Mutating a nanobody against NPY3

The target is Arabidopsis thaliana Phototropic-responsive NPH3 family protein NPY3: DWWVEDLAELSIDLFKRVVSTIRRKGGVLPEVIGEALEVYAAKRIPGFMIQNDDNDDEEDVMEQRSLLETLVSMLPSEKQSVSCGFLIKLLKSSVSFECGEEERKELSRRIGEKLEEANVGDLLIRAPEGGETVYDIDIVETLIDEFVTQTEKRDELDCSDDINDSSKANVAKLIDGYLAEISRIETNLSTTKFITIAEKVSTFPRQSHDGVYRAIDMFLKQHPGITKSEKKSSSKLMDCRKLSPEACAHAVQNERLPLRVVVQILFFEQVR

The starting nanobody, numbered sequentially rather than by an antibody scheme: EVQLLESGGGEVQPGGSLRLSCAASGFTFSDYWISWYRQAPGKQREWVSTIYTSDSTNYAESVKGRFTISRDNAKNTLYLQMSSLRAEDTAVYYCAKETWDSGEFDYWGQGTLVTVKP

A model of the two together, with the target as the first chain:
Amino acid sequence: DWWVEDLAELSIDLFKRVVSTIRRKGGVLPEVIGEALEVYAAKRIPGFMIQNDDNDDEEDVMEQRSLLETLVSMLPSEKQSVSCGFLIKLLKSSVSFECGEEERKELSRRIGEKLEEANVGDLLIRAPEGGETVYDIDIVETLIDEFVTQTEKRDELDCSDDINDSSKANVAKLIDGYLAEISRIETNLSTTKFITIAEKVSTFPRQSHDGVYRAIDMFLKQHPGITKSEKKSSSKLMDCRKLSPEACAHAVQNERLPLRVVVQILFFEQVR
Amino acid sequence: EVQLLESGGGEVQPGGSLRLSCAASGFTFSDYWISWYRQAPGKQREWVSTIYTSDSTNYAESVKGRFTISRDNAKNTLYLQMSSLRAEDTAVYYCAKETWDSGEFDYWGQGTLVTVKP
């Protein structure tokens, strides 16, 4: 709407006052408030849409930190008010501008509420300088933990099992894709980290384990120096009985897999 | 037999838009990662965007915010909506189907040419 774009021209202090007044009067949907915040962020936070390392000015960092913390404080509580992609962009910016722990924790909590709406590309968040990996894997682990924690609370409140199962299935597919991509990219990804993340979603419903197999195989291909014990531990993440015939055909010829796994796949294909 | 047929390329002015299509046959479209790649004259083929089996997406930084990948599983068709086109986007665009060999792509279309006039 036209007034949303006009508000993005205001200083952060005026923007906050105007938006607070609009919310107090009511009659404006939370989704419209979320849109106003997103338009404002896109216009006022340098590099919000595209990560940029050209910000050398410490005074600019402090101003951007303050602006970002203000925007986070203004987020409507309603889940539908903001997209998961927007929340992840805010989290990425909060790391870059070194926002406080409270703001990062609140963003992580909000992202966890709707993690199934994220894209693999959203989860590829650049790590802080000096890290061992190009992408921040610990932050994604935190987001998964938030999702798991919140679905456990919903289960305790006897929420609809169909909605929870659908959300879990979608997150499982998302994380399978994420693990495959991060395994392809990161030569320094440890077996322990790969397994830790995979195990968080291992019990979630999946129609097949083809995605899990894809992730495991990518990890093995890009990390040929791992031990036999590590290969065994990684391979246990998948249920061979849940592989499609096409995945089985590929897997039985796959020299990267432990022999025991290949034998199991051949056995199950014969019994089928 | 796997077939991938790209279409929708053409000439466009800077700032313009195009929508590319890739008609697919010979495989269960929704079970694979499908990607757009492009190759400018004299350059190596570069990745543009991927749509995963979850319908989740990923984009190269150079096209993020300007290009949108999507698919219609009922029509076995992949799309790339391109907006805010730049001269640097001039290339032959290919769609590609993933293989099970750890993210390798083994089937490619013939490509469709996109020219953004300087």

All structures here, and all verdicts on whether a mutation helps, harms or preserves binding, are computed rather than measured.

Step 1. Against the target, T57->I + S102->K makes for a slightly worse predicted binder than the starting design. In CDR2, T57 hydrogen bonds through its backbone to target N119 and G121. In CDR3, S102 hydrogen bonds to target D217 and rests against M218 and K221. Neither replacement keeps a steady contact, and the nanobody shifts. A lysine beside target K221 may be repelled, but the two mutations cannot be judged separately. Both are dropped.

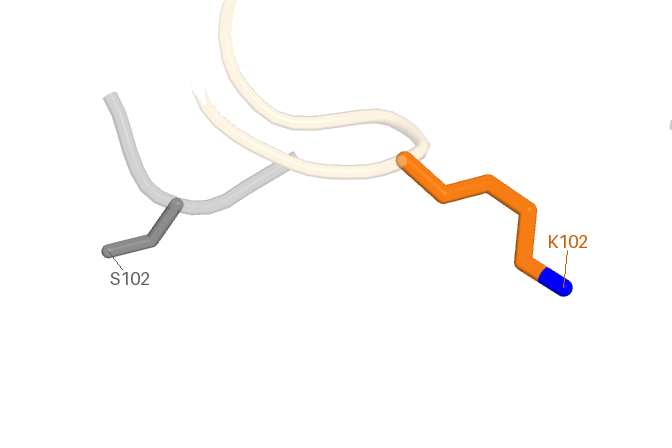
S102->K, with the old binder laid onto the new pose, the old side chain gray and the new one orange; target residues, blue in the close-ups, are too distant to draw here. Throughout, dashed lines are the polar contacts of just the one model drawn; the description keeps to bonds found in a majority of the models.

Step 2. The T53->M + S54->G variant is predicted to bind about as well as the starting design. In CDR2, T53 has no steady partner, whereas M53 grazes target K173, S208, G211 and R214. Removing the side chain of binder S54 leaves only a faint contact with target K173. The pose shifts, and target R214 gains packing from binder Y32 while losing its salt bridge to binder E98. These changes may cancel, and the starting design stays.

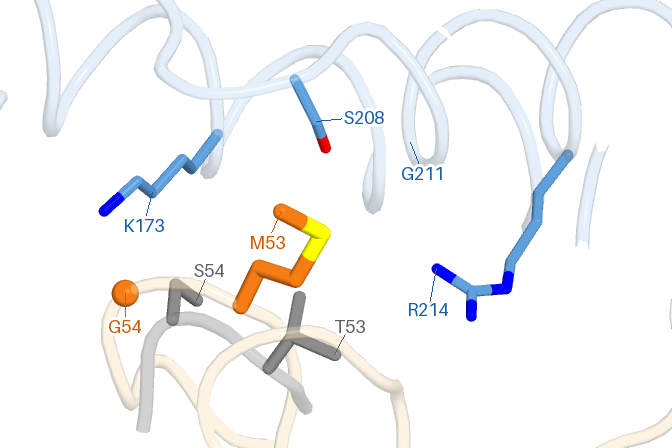
T53->M + S54->G, with target K173, S208, G211 and R214.

Step 3. In silico, D31->R + S54->Q + T57->L should lower affinity sharply. Beforehand, D31 in CDR1 brushes target R214, binder S54 lies against target K173, and binder T57 bonds to target N119 and G121. The variant cannot be placed reliably on the target, so there are no new contacts to interpret. As in step 1, a larger hydrophobic residue replaces T57, which is suggestive but does not isolate a cause. The mutations are discarded.

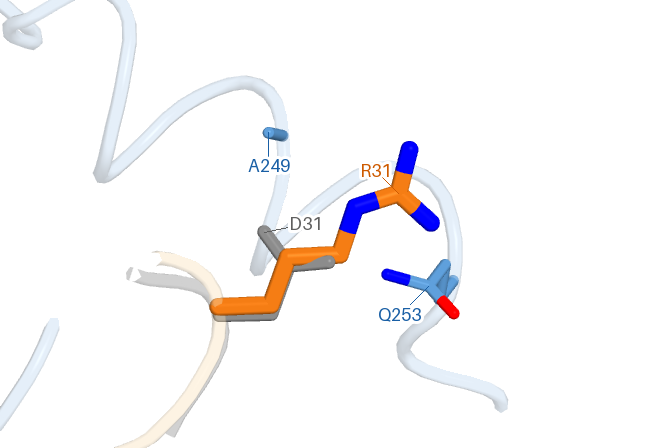
D31->R, with the old binder laid onto the new pose and target A249 and Q253 drawn.

Step 4. Carrying S54->G + T99->R, the binder is predicted to fall far short of the starting design. Again no trustworthy pose emerges. Because G54 is tolerated in step 2, suspicion falls on R99. T99 in CDR3 has no steady target contact, but a long, charged replacement might disturb the loop that presents binder W100 to target D210, Y213, R214, A247 and H250. Neither mutation is kept.

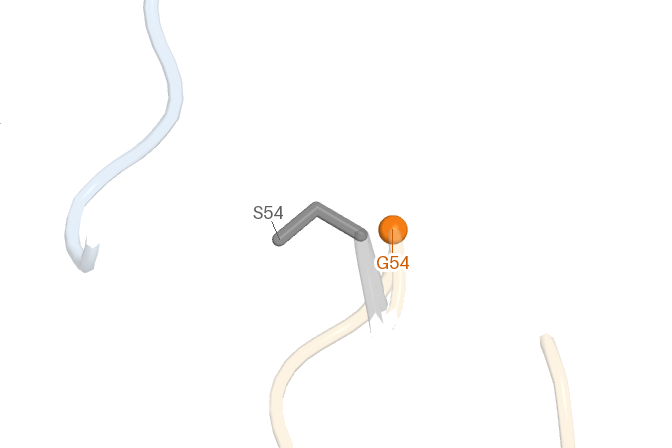
S54->G, with the old binder laid onto the new pose and no target residue near enough to draw.

Step 5. Against the starting design, D31->S + T53->E + S54->G likely wins on predicted binding, and by a wide margin. Binder E53 forms a salt bridge with target R214, where threonine had no steady contact. Binder S31 turns a glancing contact with that arginine into a backbone hydrogen bond, while G54 only skims target K173. Elsewhere, binder T28 gains a hydrogen bond to target E246, and binder E98 stops packing against target R214. Better pairing of the arginine's positive charge is a plausible explanation, although no mutation is tested alone. This becomes the best design so far.

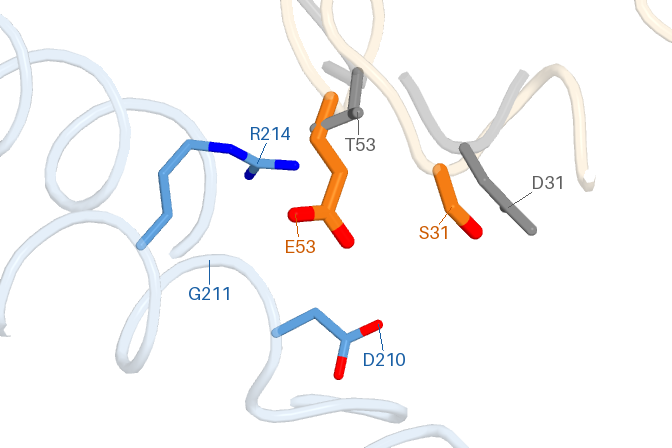
T53->E and D31->S, with target D210, G211 and R214.

Step 6. For I34->M + K97->R + F105->M, the model expects binding to hold roughly level. Position 34 in CDR1 and positions 97 and 105 in CDR3 make no steady target contact before or after. New contacts appear elsewhere, including a salt bridge from binder E98 to target R184, yet they bring no clear benefit. The step 5 design stays.

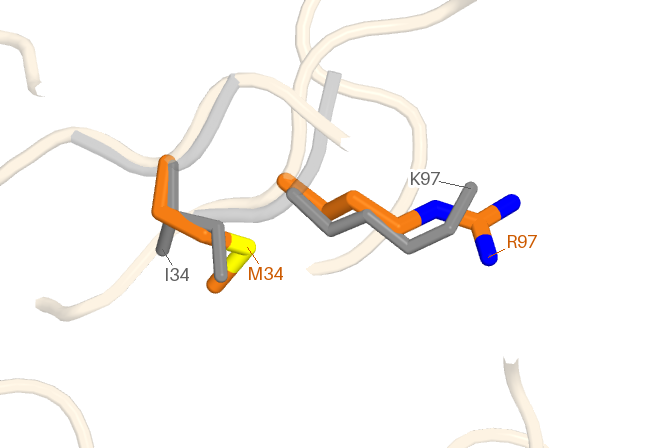
I34->M and K97->R, with no target residue near enough to draw.

Step 7. Against the target, E53->T + G54->S + D55->G makes for a far worse predicted binder than the best design so far. These CDR2 mutations remove the acid that pairs with target R214 and another that lightly touches target N119, and the pose becomes uncertain. Losing the salt bridge may matter. However, the starting design has a defined pose with T53 and S54, so added flexibility from G55 may also contribute. The variant is dropped.

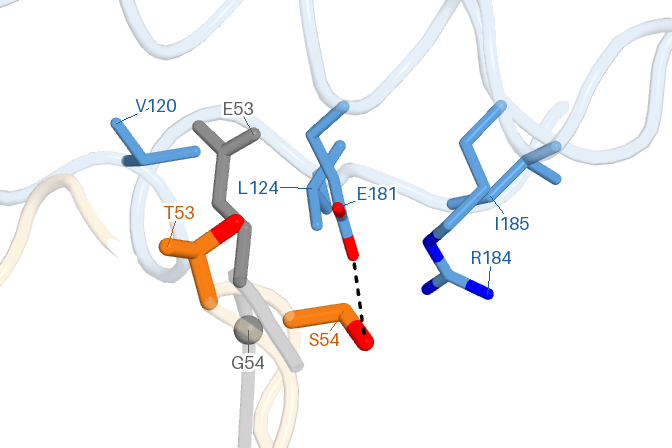
E53->T and G54->S, with the old binder laid onto the new pose and target V120, L124, E181, R184 and I185 drawn.

Step 8. The S102->E variant is a weaker predicted binder than the best design so far. Serine nestles against target M218 and K221, whereas glutamate makes only a backbone hydrogen bond to K221, with no salt bridge despite the opposite charges. The bond from binder T28 to target E246 also disappears. Together with the lysine in step 1, this suggests that the site suits a small residue better than a long one of either charge. S102 stays.

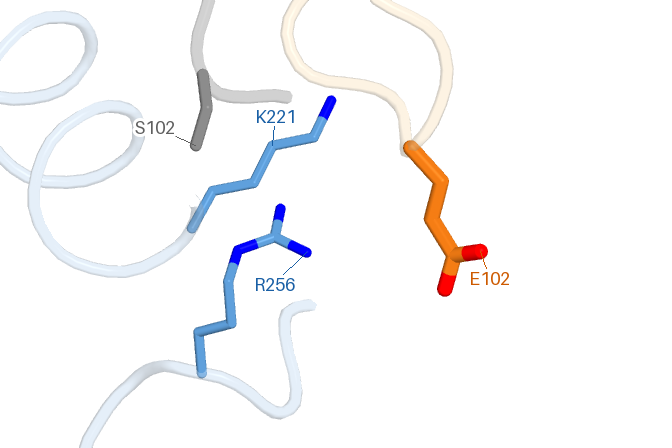
S102->E, with the old binder laid onto the new pose and target K221 and R256 drawn.

Step 9. In silico, T50->A + K97->R should lower affinity slightly. Neither position 50 in CDR2 nor position 97 holds a target contact in either design, so the effect is presumably indirect. Among other changes, binder S31 loses its backbone bond to target R214, and binder W33 trades packing against target E181 for G177. The step 5 design remains the best so far.

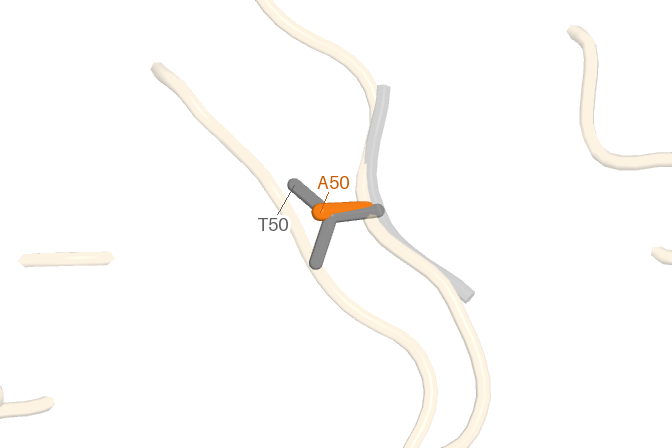
T50->A, with no target residue near enough to draw.

Step 10. Carrying I34->M + S35->H + K97->R + Y107->V, the binder roughly matches the best design so far in modelled binding. None of these CDR1 and CDR3 residues engages the target steadily, before or after. Binder E61 picks up contacts with target I50 and Q51, while others fade, including the bond from binder T28 to target E246. The exchange appears to be even, and the set is not adopted.

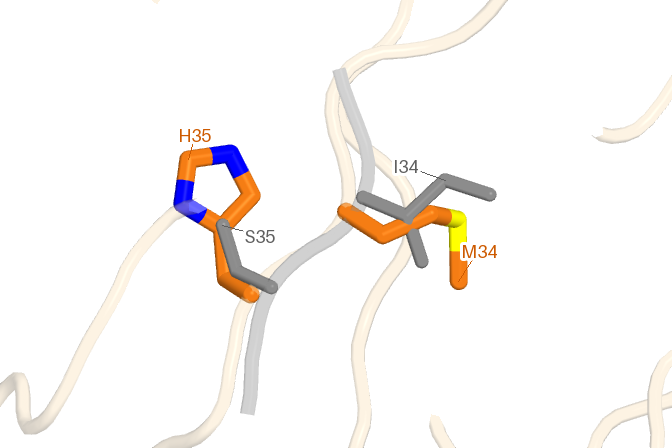
I34->M and S35->H, with no target residue near enough to draw.

Step 11. Against the best design so far, S31->R + I34->M + S35->H + K97->R likely wins narrowly on predicted binding. Binder R31 gives up the backbone bond to target R214 and only brushes D210, R214 and S244. The other three positions still lack steady contacts. Binder T99 now offers a backbone hydrogen bond to target R214, and binder W33 and Y52 settle against target G177. The gain may reflect this subtle reseating, and no single mutation can claim it. All four are carried forward.

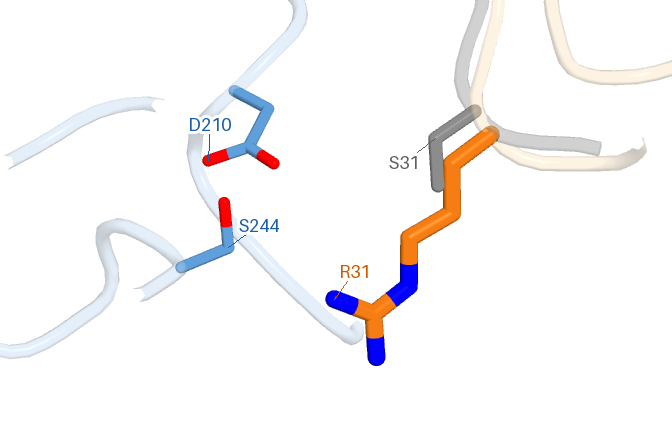
S31->R, with target D210 and S244.

Step 12. For F105->M + Y107->V, the model expects binding to rise slightly over the step 11 design. Two aromatic CDR3 residues give way to less bulky hydrophobic ones. Neither position has a steady target contact before or after, and the contacts do not explain the gain. Both mutations are kept.

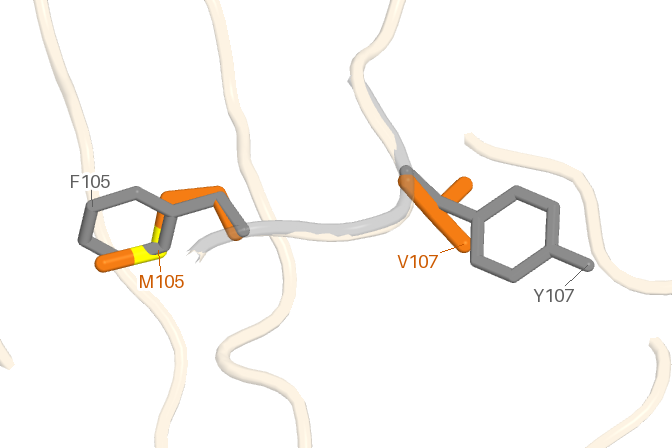
F105->M + Y107->V, with no target residue near enough to draw.

Step 13. Against the target, G103->Y makes for a far worse predicted binder than the best design so far. G103 in CDR3 lightly touches target R184 and M218, while the tyrosine leans on target K221. Although binder T28 and R31 gain hydrogen bonds, binder W33 and Y52 leave target G177, and binder S56 loses its bond to the backbone of target V120. The loop probably needs glycine's small size or backbone freedom to seat the rest of the interface. G103 stays.

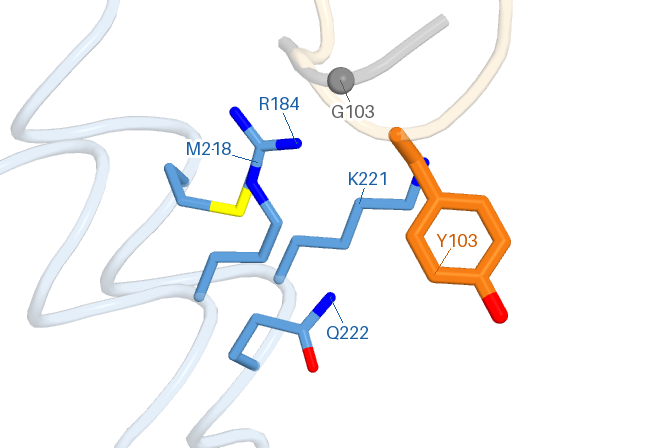
G103->Y, with target R184, M218, K221 and Q222.

Step 14. The W100->M variant is a slightly weaker predicted binder than the best design so far. At this CDR3 position, methionine reaches the same target residues as tryptophan: D210, R214, E246, A247 and H250. A thin, flexible chain may cover that patch less well than a broad ring. Other contacts move too: binder E53 regains a salt bridge to target R214 that had lapsed, while binder T99 loses its bond to that arginine and binder D101 its salt bridge to target K221. W100 is retained.

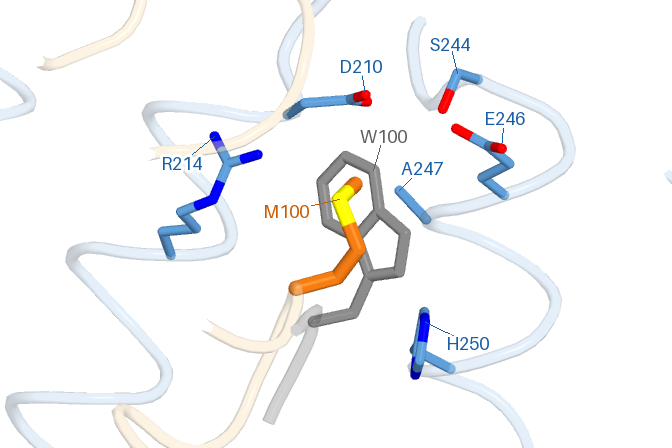
W100->M, with target D210, R214, S244, E246, A247 and H250.

The best design overall comes from step 12 and is predicted to bind far better than the start, with a confidently modelled interface. It carries D31->R + I34->M + S35->H + T53->E + S54->G + K97->R + F105->M + Y107->V.

Its sequence is: EVQLLESGGGEVQPGGSLRLSCAASGFTFSRYWMHWYRQAPGKQREWVSTIYEGDSTNYAESVKGRFTISRDNAKNTLYLQMSSLRAEDTAVYYCARETWDSGEMDVWGQGTLVTVKP

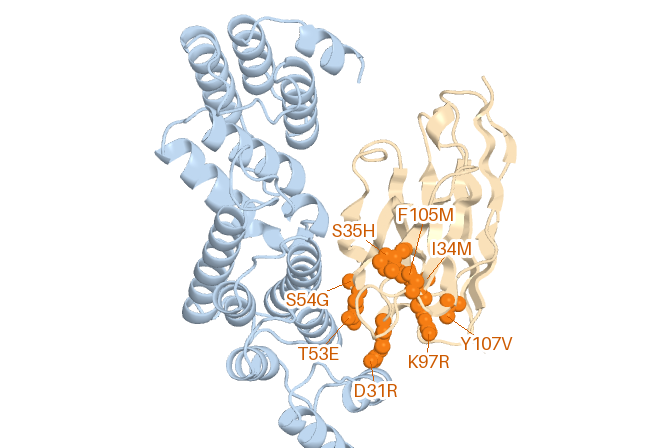
The whole final complex, with the target pale blue, the binder pale orange and the side chains that differ from the start as orange spheres.

For this target, the predictions favor aromatic side chains at three binder positions. W33 covers target G177, A180 and R214, Y52 meets target V120, G177 and E181, and W100 spans the patch around target R214 and H250. Of these, only W100 is tested by mutation. In CDR2, the small polar residues S56, T57 and N58 hold target N119 to G121, largely through hydrogen bonds involving the backbone.

The predictions also favor acids facing the target's basic residues: binder D101 pairs with target K221 and R256, and binder E104 with target K221. Binder E53 and G54 belong to the set with the largest gain, although the E53 salt bridge is not a steady feature of the final complex. In CDR3, a small serine at 102 and glycine at 103 are preferred.

The changes to avoid, by these predictions, are a long charged residue at binder position 102, bulk at 103 and, more mildly, methionine at 100. Larger hydrophobic residues at 57, arginine at 99 and removal of the acids at 53 and 55 are also suspect, though each is seen only alongside other mutations.